# Editing a nanobody against a bacterial CoA-binding protein

The target is a bacterial CoA-binding protein: MNPTEYGLIAVVGVSDNASKYGYKIFRDLLKAGYPVKGVNPKGGFVLGNRLYPSLDEIEKRPDLVITVIPPDATVAVIEQCNKLGIKTVWMQPGSESPAALKKAKLYGIKTVTACFMVQKGVW

The starting nanobody, numbered sequentially like the target: QVQLQESGGGLVEAGGSLRLSCLGSGLDLSDYIIGWFRQAPGKEREFVASIDSKYDITNYADSVKGRFTISRDNAKNTVYLQMSSLKPEDTAVYYCAGLDEGFEYVWGQGTQVTVSS

Here is the predicted structure of the unmutated complex.
Amino acid sequence: MNPTEYGLIAVVGVSDNASKYGYKIFRDLLKAGYPVKGVNPKGGFVLGNRLYPSLDEIEKRPDLVITVIPPDATVAVIEQCNKLGIKTVWMQPGSESPAALKKAKLYGIKTVTACFMVQKGVW
Amino acid sequence: QVQLQESGGGLVEAGGSLRLSCLGSGLDLSDYIIGWFRQAPGKEREFVASIDSKYDITNYADSVKGRFTISRDNAKNTVYLQMSSLKPEDTAVYYCAGLDEGFEYVWGQGTQVTVSS
């Protein structure tokens, strides 16, 4: 496993609630040595790491975005990815929406609707 | 009612140029994201380029960057794809597409581009 294989990862939907998948994914990517930043509109800190209120506040542009948010919020993330030139988005189970997928296609953004952690052997 | 119509396809030698047009009827293309896609025989339809007028953003597939330019002419309600330095692997049916307010695709019928070696 090469933790830099995917470049900088941004997880959208990280919170301080340890029972939620956004926390668990963020924690386990950090533990596995991936370069990862967490995004939450409320900001804050998780596991000693600053959460960014939005993707555009991350100084280095993410190479990969993982969404762990409700489907109706995912469309706005796709629009931000287009503005920022981010070309790959992984939508965790429960985060996908038909509108987000169709808009990503018109932007030329590659999408995957699967669990990143399972498919990449982190879990 | 709402339709997209491609034109400008044809046969061209490698290294040549073509300009494709996507004419909108029943909608104002300046309010939409308009994309070009292509489909070669036996392959899946693939993204080529798009223009999002709301944010002044254009996008290109890596395979066409530097060779293709997407643009629009609002007075003619038309989106263009200027294709230069054409290669045989650019041979495909080219489609323009948009996404309506209900998030349903609107597709044109396609125009054939054939690049001979």
């Amino acid at each position: 496993m090469n933790p830099t294989e995917y470049g900088l990862i941004a997880v959208v939907g990280v919170s301080d609630n340890a029972s939620k998948y956004g926390y668990k994914i963020f924690r386990d990517l950090l533990k596995a040595g991936y370069p990862v930043k967490g995004v939450n509109p409320k900001g804050g800190f998780v596991l000693g790491n600053r959460l960014y209120p939005s993707l555009d506040e991350i100084e280095k542009r993410p190479d990969l975005v993982i969404t762990v948010i409700p489907p109706d919020a995912t469309v706005a993330v796709i629009e931000q990815c287009n503005k920022l030139g981010i070309k790959t988005v992984w939508m965790q189970p429960g985060s996908e929406s038909p509108a987000a997928l169709k808009k990503a296609k018109l932007y030329g953004i590659k999408t995957v609707t699967a669990c990143f952690m399972v498919q990449k052997g982190v879990w | 009612q709402v339709q997209l119509q491609e034109s400008g396809g044809g046969l061209v030698e490698a290294g040549g140029s073509l300009r494709l047009s996507c004419l909108g009827s029943g909608l104002d293309l300046s309010d939409y994201i308009i994309g070009w896609f292509r489909q070669a025989p036996g392959k899946e339809r693939e993204f080529v380029a798009s223009i999002d007028s709301k944010y002044d953003i254009t996008n290109y597939a890596d395979s066409v960057k530097g060779r293709f330019t997407i643009s629009r002419d609002n007075a003619k309600n038309t989106v263009y794809l200027q294709m230069s330095s054409l290669k045989p692997e650019d041979t495909a049916v080219y489609y323009c597409a948009g996404l309506d307010e209900g998030f349903e695709y609107v597709w044109g019928q396609g125009t054939q581009v054939t690049v001979s070696s």

All structures and binding changes here come from computational prediction, not measurement.

## Variant 1

The binder edits Asn59→Leu, Leu99→Ile and Tyr105→Leu are predicted to be very unfavorable for binding. In the parent (the best design so far), Asn59 in CDR2 hydrogen-bonds to target Asn82 and Lys87, and Tyr105 in CDR3 to the target's Lys102 backbone. Leucine side chains cannot make these bonds, and no reliable pose emerges.

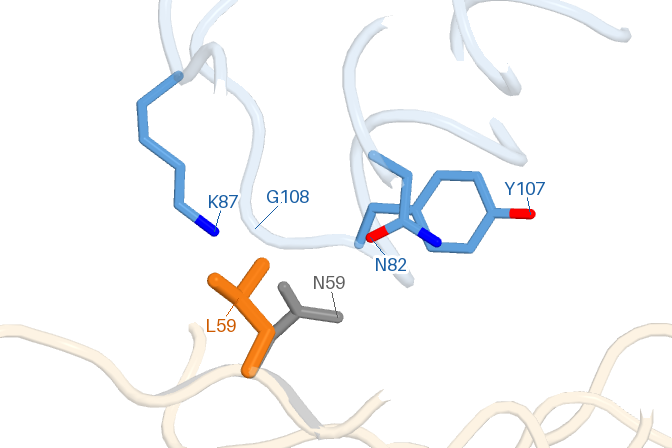
Asn59→Leu on the parent's pose near target Asn82 and Lys87, with the old side chain gray, the new orange and target residues blue. Here and below, any dashes link polar atoms that lie close in one sampled model; some don't hold up in repeat predictions, and the text doesn't count them.

## Variant 2

Gly35→Arg, Tyr55→Phe and Leu99→Asn sharply lower predicted affinity. The parent's Leu99, in CDR3, rests against target Lys102, Lys103 and Leu106, whose hydrocarbon surfaces probably suit asparagine poorly. Arginine also adds bulk where Gly35 grazes target Leu106. The pose is uncertain.

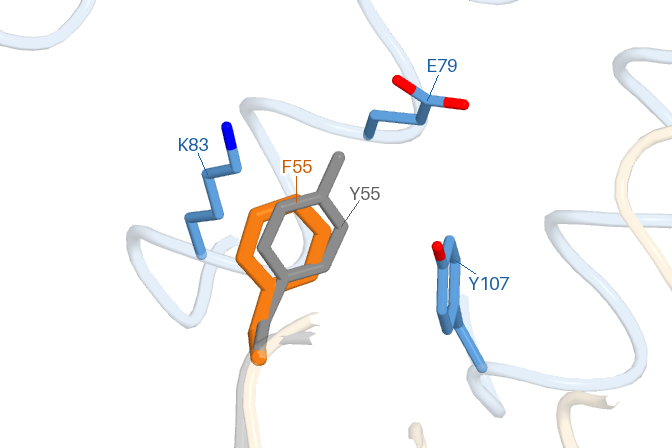
Tyr55→Phe on the parent's pose, with target Glu79, Lys83 and Tyr107.

## Variant 3

The binder with Asp52→Glu, Ile57→Phe and Leu99→Ser is predicted to fall far short of the parent. It finds no convincing placement. Serine gives up most of Leu99's nonpolar surface, while longer glutamate may misplace the hydrogen bond from Asp52, in CDR2, to target Tyr107.

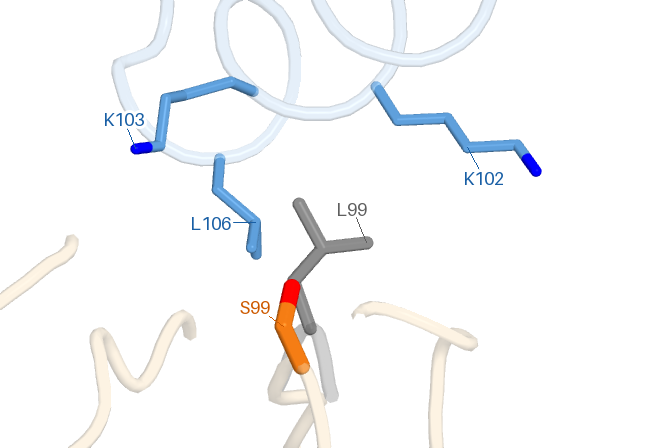
Leu99→Ser on the parent's pose, with target Lys102, Lys103 and Leu106.

## Variant 4

With Tyr55→Gly, Asp100→Pro and Phe103→Tyr, the predicted complex is much looser. Tyr103 keeps phenylalanine's contacts with target Ala99 and Lys102. However, glycine loses Tyr55's packing against target Lys83, and the unedited Asp52 lets go of target Tyr107. Position 100 makes no stable contact either way, though proline could reshape CDR3.

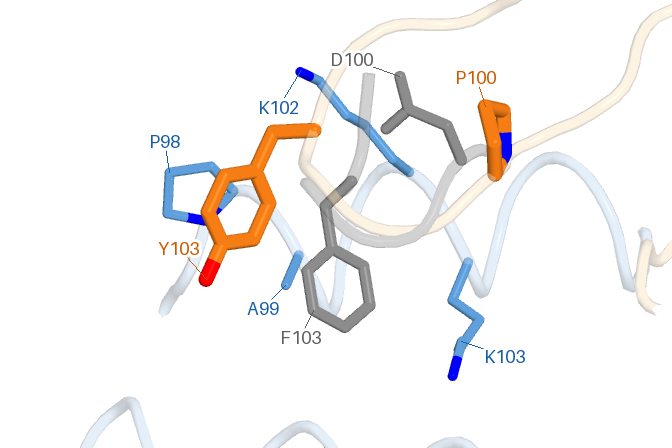
Phe103→Tyr and Asp100→Pro, with target Pro98, Ala99, Lys102 and Lys103.

## Variant 5

Gly35→Met, Ser50→Val and Tyr105→Asp greatly weaken predicted binding. Valine lacks the hydroxyl that bonds Ser50 to the target's Leu106 backbone, and aspartate removes the ring lying against target Lys102. Without a dependable pose, neither loss can be singled out.

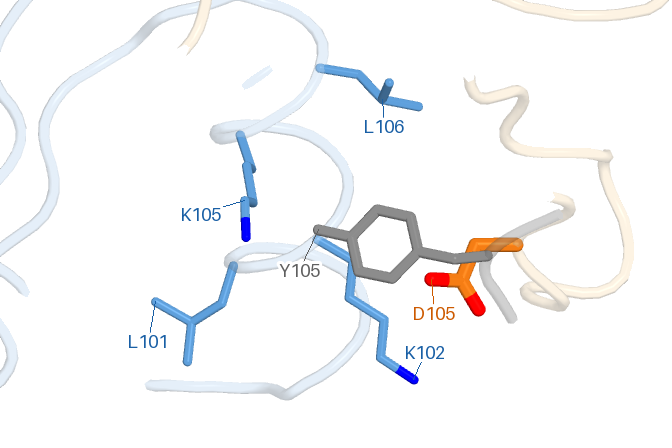
Tyr105→Asp on the parent's pose, with target Lys102, Lys105 and Leu106.

## Variant 6

For Asp28→Thr, Phe103→Tyr and Tyr105→Phe, the predicted effect on binding is favorable. Phe105 gives up tyrosine's hydrogen bond but extends its packing from target Lys102 to Lys105 and Leu106. Tyr103 additionally reaches target Lys103, and framework Phe47 gains target Leu106. Position 28 makes no lasting contact. Broader packing along this helix plausibly explains the gain, and this variant becomes the parent.

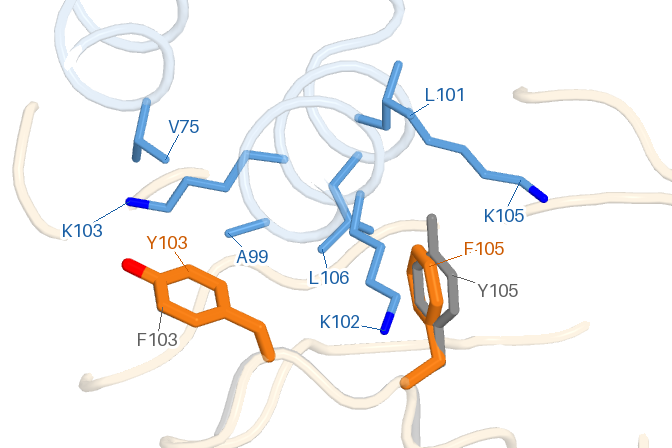
Phe103→Tyr and Tyr105→Phe, with target Ala99, Lys102, Lys103, Lys105 and Leu106.

## Variant 7

Ile57→Asn, Asn59→Asp and Leu99→Asp reduce predicted affinity steeply, leaving the pose unresolved. Aspartate might seem a match for the lysines around Leu99, but leucine packs against them and target Leu106, and burying a charge there is probably costly. Asparagine also replaces nonpolar Ile57 beside target Asn82 and Lys83.

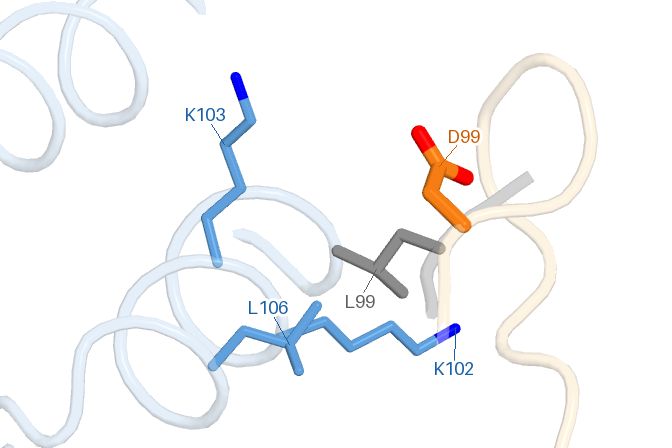
Leu99→Asp on the parent's pose, with target Lys102, Lys103 and Leu106.

## Variant 8

A binder carrying Asp52→Arg, Tyr55→Ser and Phe105→Tyr is expected to bind far less well than the parent. No clear pose forms. Tyr105 was compatible with docking in the starting design, so suspicion falls more on CDR2, where arginine reverses the charge beside target Tyr107 and serine removes the ring against target Lys83.

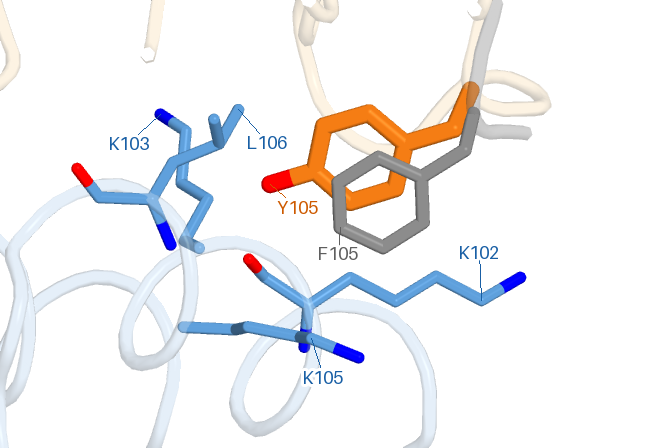
Phe105→Tyr on the parent's pose, with target Lys102, Lys105 and Leu106.

## Variant 9

The complex bearing Ile34→Val, Asp52→Leu and Tyr103→Trp is likely much looser, and its modelled arrangement is unreliable. Leucine cannot keep Asp52's hydrogen bond to target Tyr107, and tryptophan may be too large beside target Ala99. Ile34 only skims target Leu106.

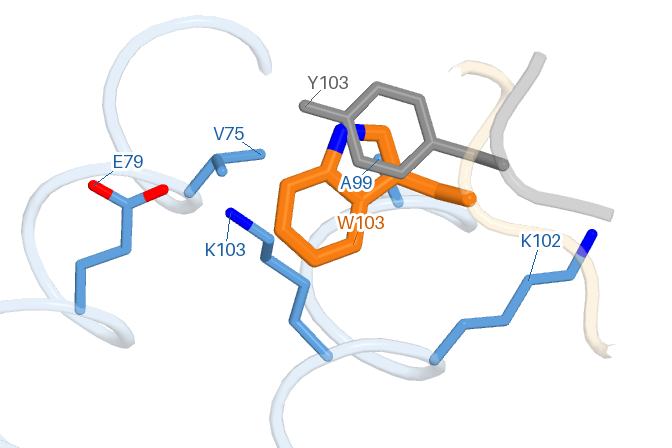
Tyr103→Trp on the parent's pose, with target Ala99, Lys102 and Lys103.

## Variant 10

Asp52→Ser, Tyr55→Arg and Tyr103→Trp severely weaken modelled binding. The binder docks differently: Trp103 leaves the target's helix to pack around target Val12, Val39 and Ile69 and bond to the Gly13 and Val14 backbone. Ser52 has no stable partner, and Arg55 merely brushes target Glu57. One well-surrounded residue apparently cannot replace the original interface.

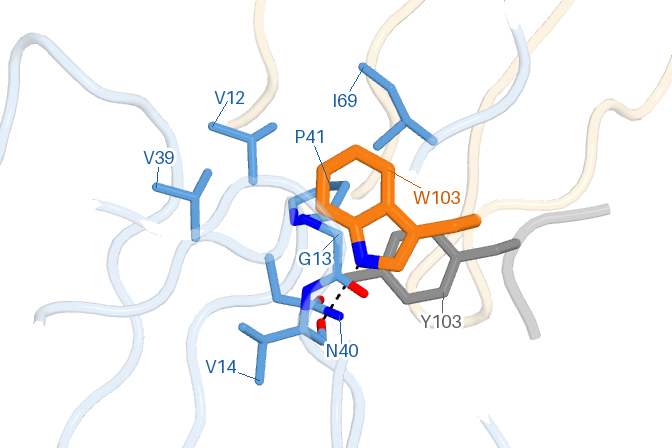
Tyr103→Trp, with the parent laid onto the new pose, near target Val12, Gly13, Val14, Val39 and Ile69.

## Variant 11

The predicted effect of Ile33→Tyr, Tyr55→Leu and Ile57→Thr is strongly unfavorable. Ile33, in CDR1, sits against target Lys103, Leu106 and Tyr107, where a ring may not fit. The other edits shrink side chains touching target Lys83. With no trustworthy pose, the cause stays open.

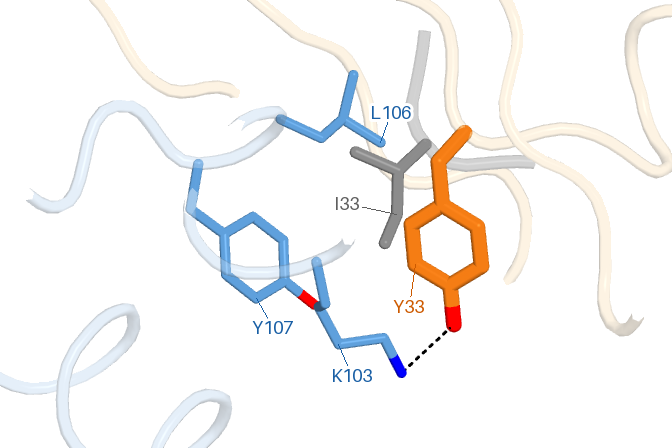
Ile33→Tyr, with target Lys103, Leu106 and Tyr107.

## Variant 12

Tyr55→Lys, Ile57→Asn and Asn59→Trp cut predicted affinity heavily, and the binder's position is uncertain. Together they alter the CDR2 face that meets target Asn82, Lys83 and Lys87, adding positive charge, reducing nonpolar surface and replacing a compact hydrogen-bonding amide with a bulky ring.

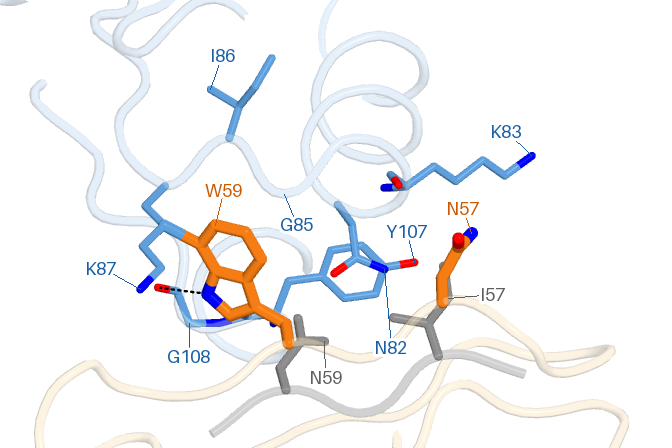
Asn59→Trp and Ile57→Asn, with target Asn82, Lys83, Lys87 and Tyr107.

## Variant 13

The binder with Ile33→Asp, Tyr55→Lys and Tyr103→Leu is predicted to outbind the parent. Asp33 still packs against target Leu106 and Tyr107, and adds a salt bridge to target Lys103 and a hydrogen bond to Tyr107. Framework Tyr60 and Asp62 engage target Lys87 through a backbone hydrogen bond and a salt bridge, respectively, while Asn59 bonds to the target's Asn82 backbone.

These gains seem to outweigh several costs. Lys55 lies near the like-charged target Lys83, Leu103 loses target Lys103, Ser50 loses its hydrogen bond, and Asp52 largely withdraws from target Tyr107. All three edits pass into the new parent.

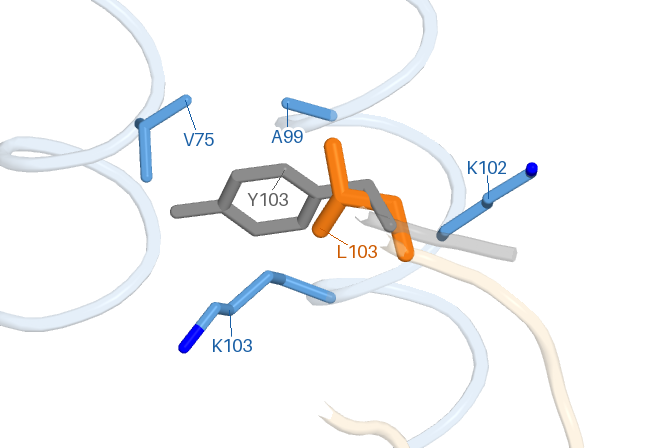
Tyr103→Leu, with target Val75, Ala99, Lys102 and Lys103.

## Variant 14

With Ile34→Val, Leu99→Ile and Phe105→Tyr, the computed complex is far looser and has no well-defined pose. The edits look conservative, but isoleucine branches closer to the backbone than leucine, and tyrosine adds a hydroxyl. Either could disturb packing against target Lys102 and Leu106.

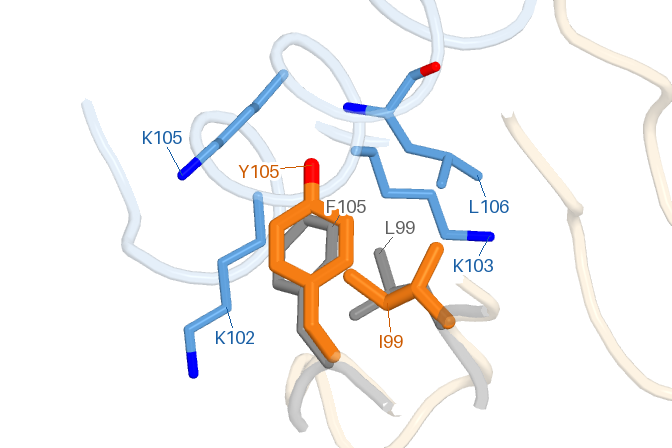
Phe105→Tyr and Leu99→Ile on the parent's pose, with target Lys102, Lys103, Lys105 and Leu106.

## Variant 15

Ile34→Met, Asp52→Thr and Leu103→Tyr improve predicted binding. Thr52 packs against target Tyr107, which aspartate had only grazed, and Tyr103 recovers contact with target Lys103. Met34, like isoleucine, just skims target Leu106. The added packing is a plausible cause, though no edit is isolated. This variant becomes the parent.

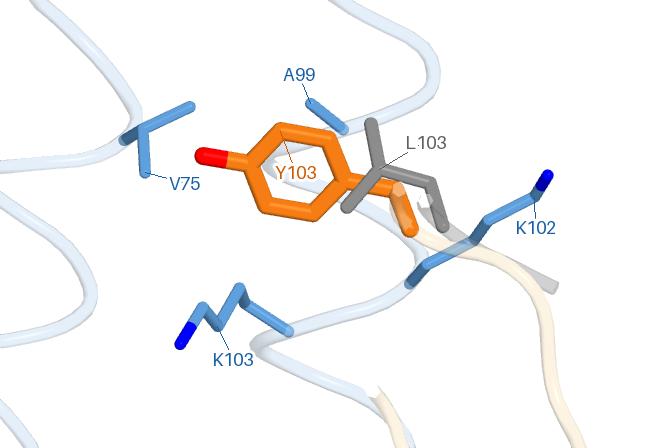
Leu103→Tyr, with target Val75, Ala99, Lys102 and Lys103.

## Variant 16

Asp33→Glu, Thr52→Tyr and Phe105→Trp are highly unfavorable for predicted binding. Each enlarges a side chain already touching the target, so crowding may explain the lack of a credible pose. Glutamate keeps Asp33's charge but perhaps not its geometry toward target Lys103 and Tyr107.

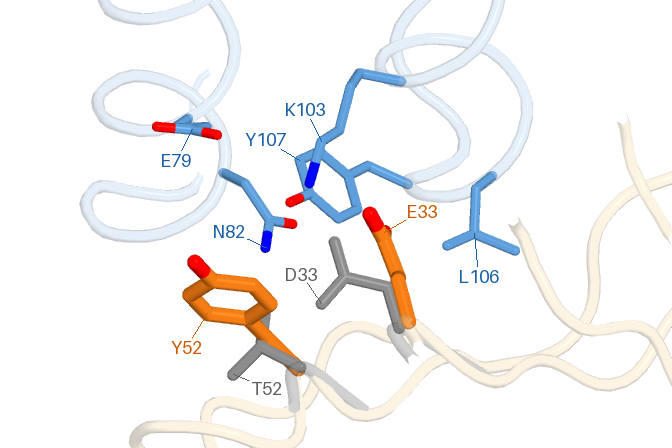
Asp33→Glu and Thr52→Tyr on the parent's pose, with target Lys103, Leu106 and Tyr107.

## Variant 17

Asn59→Arg, Leu99→Gln and Tyr103→Ala drive predicted affinity far down, with no settled pose. Arginine replaces the partner of target Asn82 and brings positive charge near target Lys87. Glutamine and alanine probably erode CDR3's packing along the target's helix.

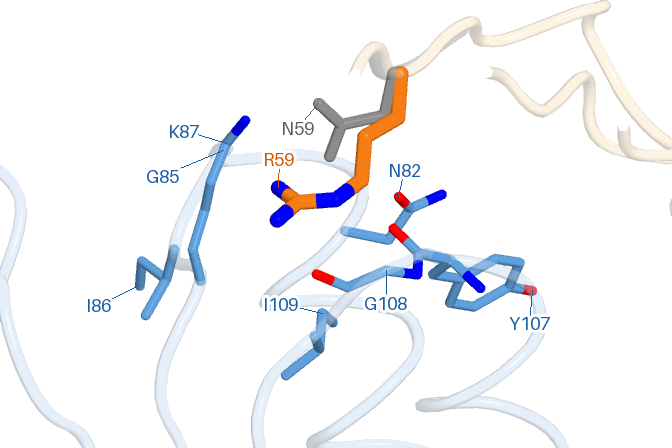
Asn59→Arg on the parent's pose, with target Asn82, Lys87 and Tyr107.

## Variant 18

The binder with Asp33→Gln, Ala97→Val and Tyr103→Ile is predicted to trail the parent badly. Neutral glutamine cannot form the salt bridge to target Lys103, valine adds bulk near target Leu106, and isoleucine removes the ring against target Ala99. The pose is too uncertain to separate these effects.

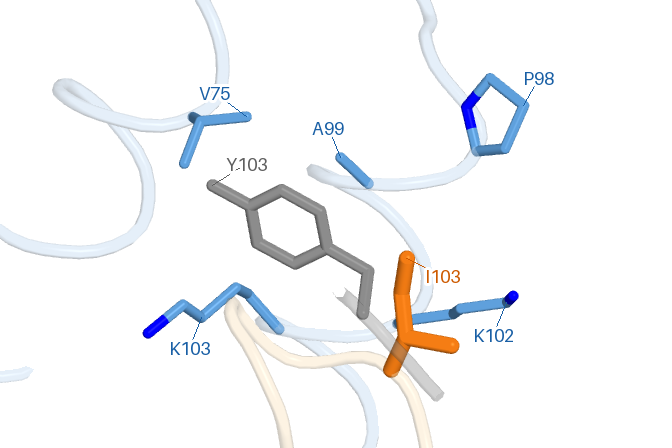
Tyr103→Ile on the parent's pose, with target Ala99, Lys102 and Lys103.

## Variant 19

Gly35→Ala, Thr52→Trp and Phe105→Asp give a much looser predicted complex, without a reliable pose. Aspartate removes the ring spanning target Lys102, Lys105 and Leu106, while tryptophan and alanine may crowd target Tyr107 and Leu106, respectively.

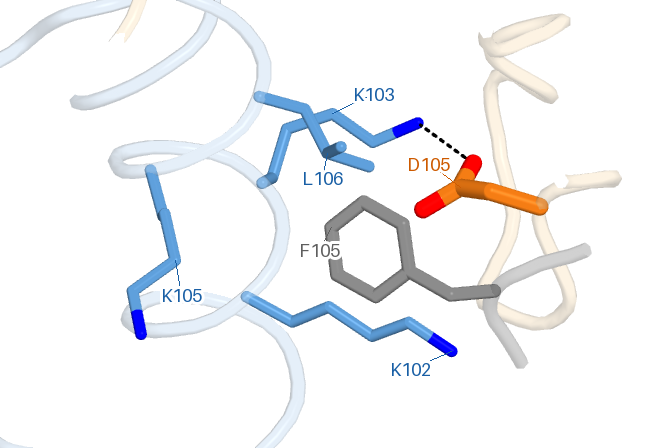
Phe105→Asp, with target Lys102, Lys103, Lys105 and Leu106.

## What this target asks of a binder

The best design is variant 15: QVQLQESGGGLVEAGGSLRLSCLGSGLTLSDYDMGWFRQAPGKEREFVASITSKKDITNYADSVKGRFTISRDNAKNTVYLQMSSLKPEDTAVYYCAGLDEGYEFVWGQGTQVTVSS

It carries Asp28→Thr, Ile33→Asp, Ile34→Met, Asp52→Thr, Tyr55→Lys, Phe103→Tyr and Tyr105→Phe. Its interface is confidently modelled, and its predicted binding is far better than the starting design's.

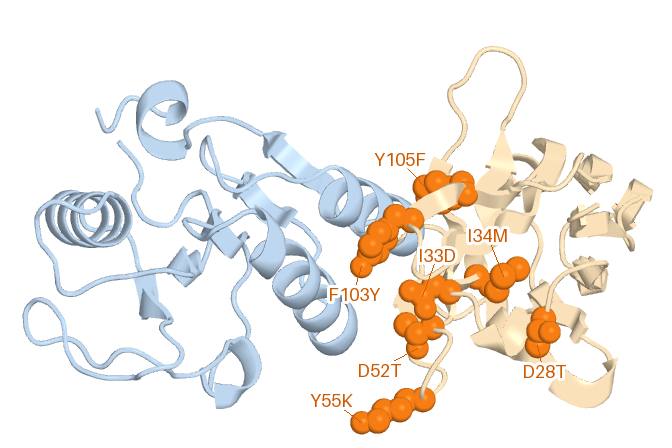
The final complex, with the target pale blue, the binder pale orange and side chains that differ from the start as orange spheres.

The predictions favor nonpolar and aromatic cover for the target's helix from Ala99 to Tyr107. Binder Leu99, Phe105 and framework Phe37 and Phe47 surround target Leu106, while Tyr103 lies against target Ala99 and Lys103 and bonds through its backbone to Lys102. The lysines here offer packing surface as well as charge.

Short polar side chains are favored at particular spots on the binder: Asp33 for target Lys103 and Tyr107, Thr52 against Tyr107, Asn59 for Asn82, and Asp62 for Lys87, which the Tyr60 backbone also holds. Nonpolar Ile57 covers target Lys83.

The predictions discourage replacing binder Leu99, Ile57 or Asn59, enlarging Gly35, placing large side chains at 52, and using tryptophan at 103 or aspartate at 105. Because edits always came in groups, these preferences are inferences from patterns across variants.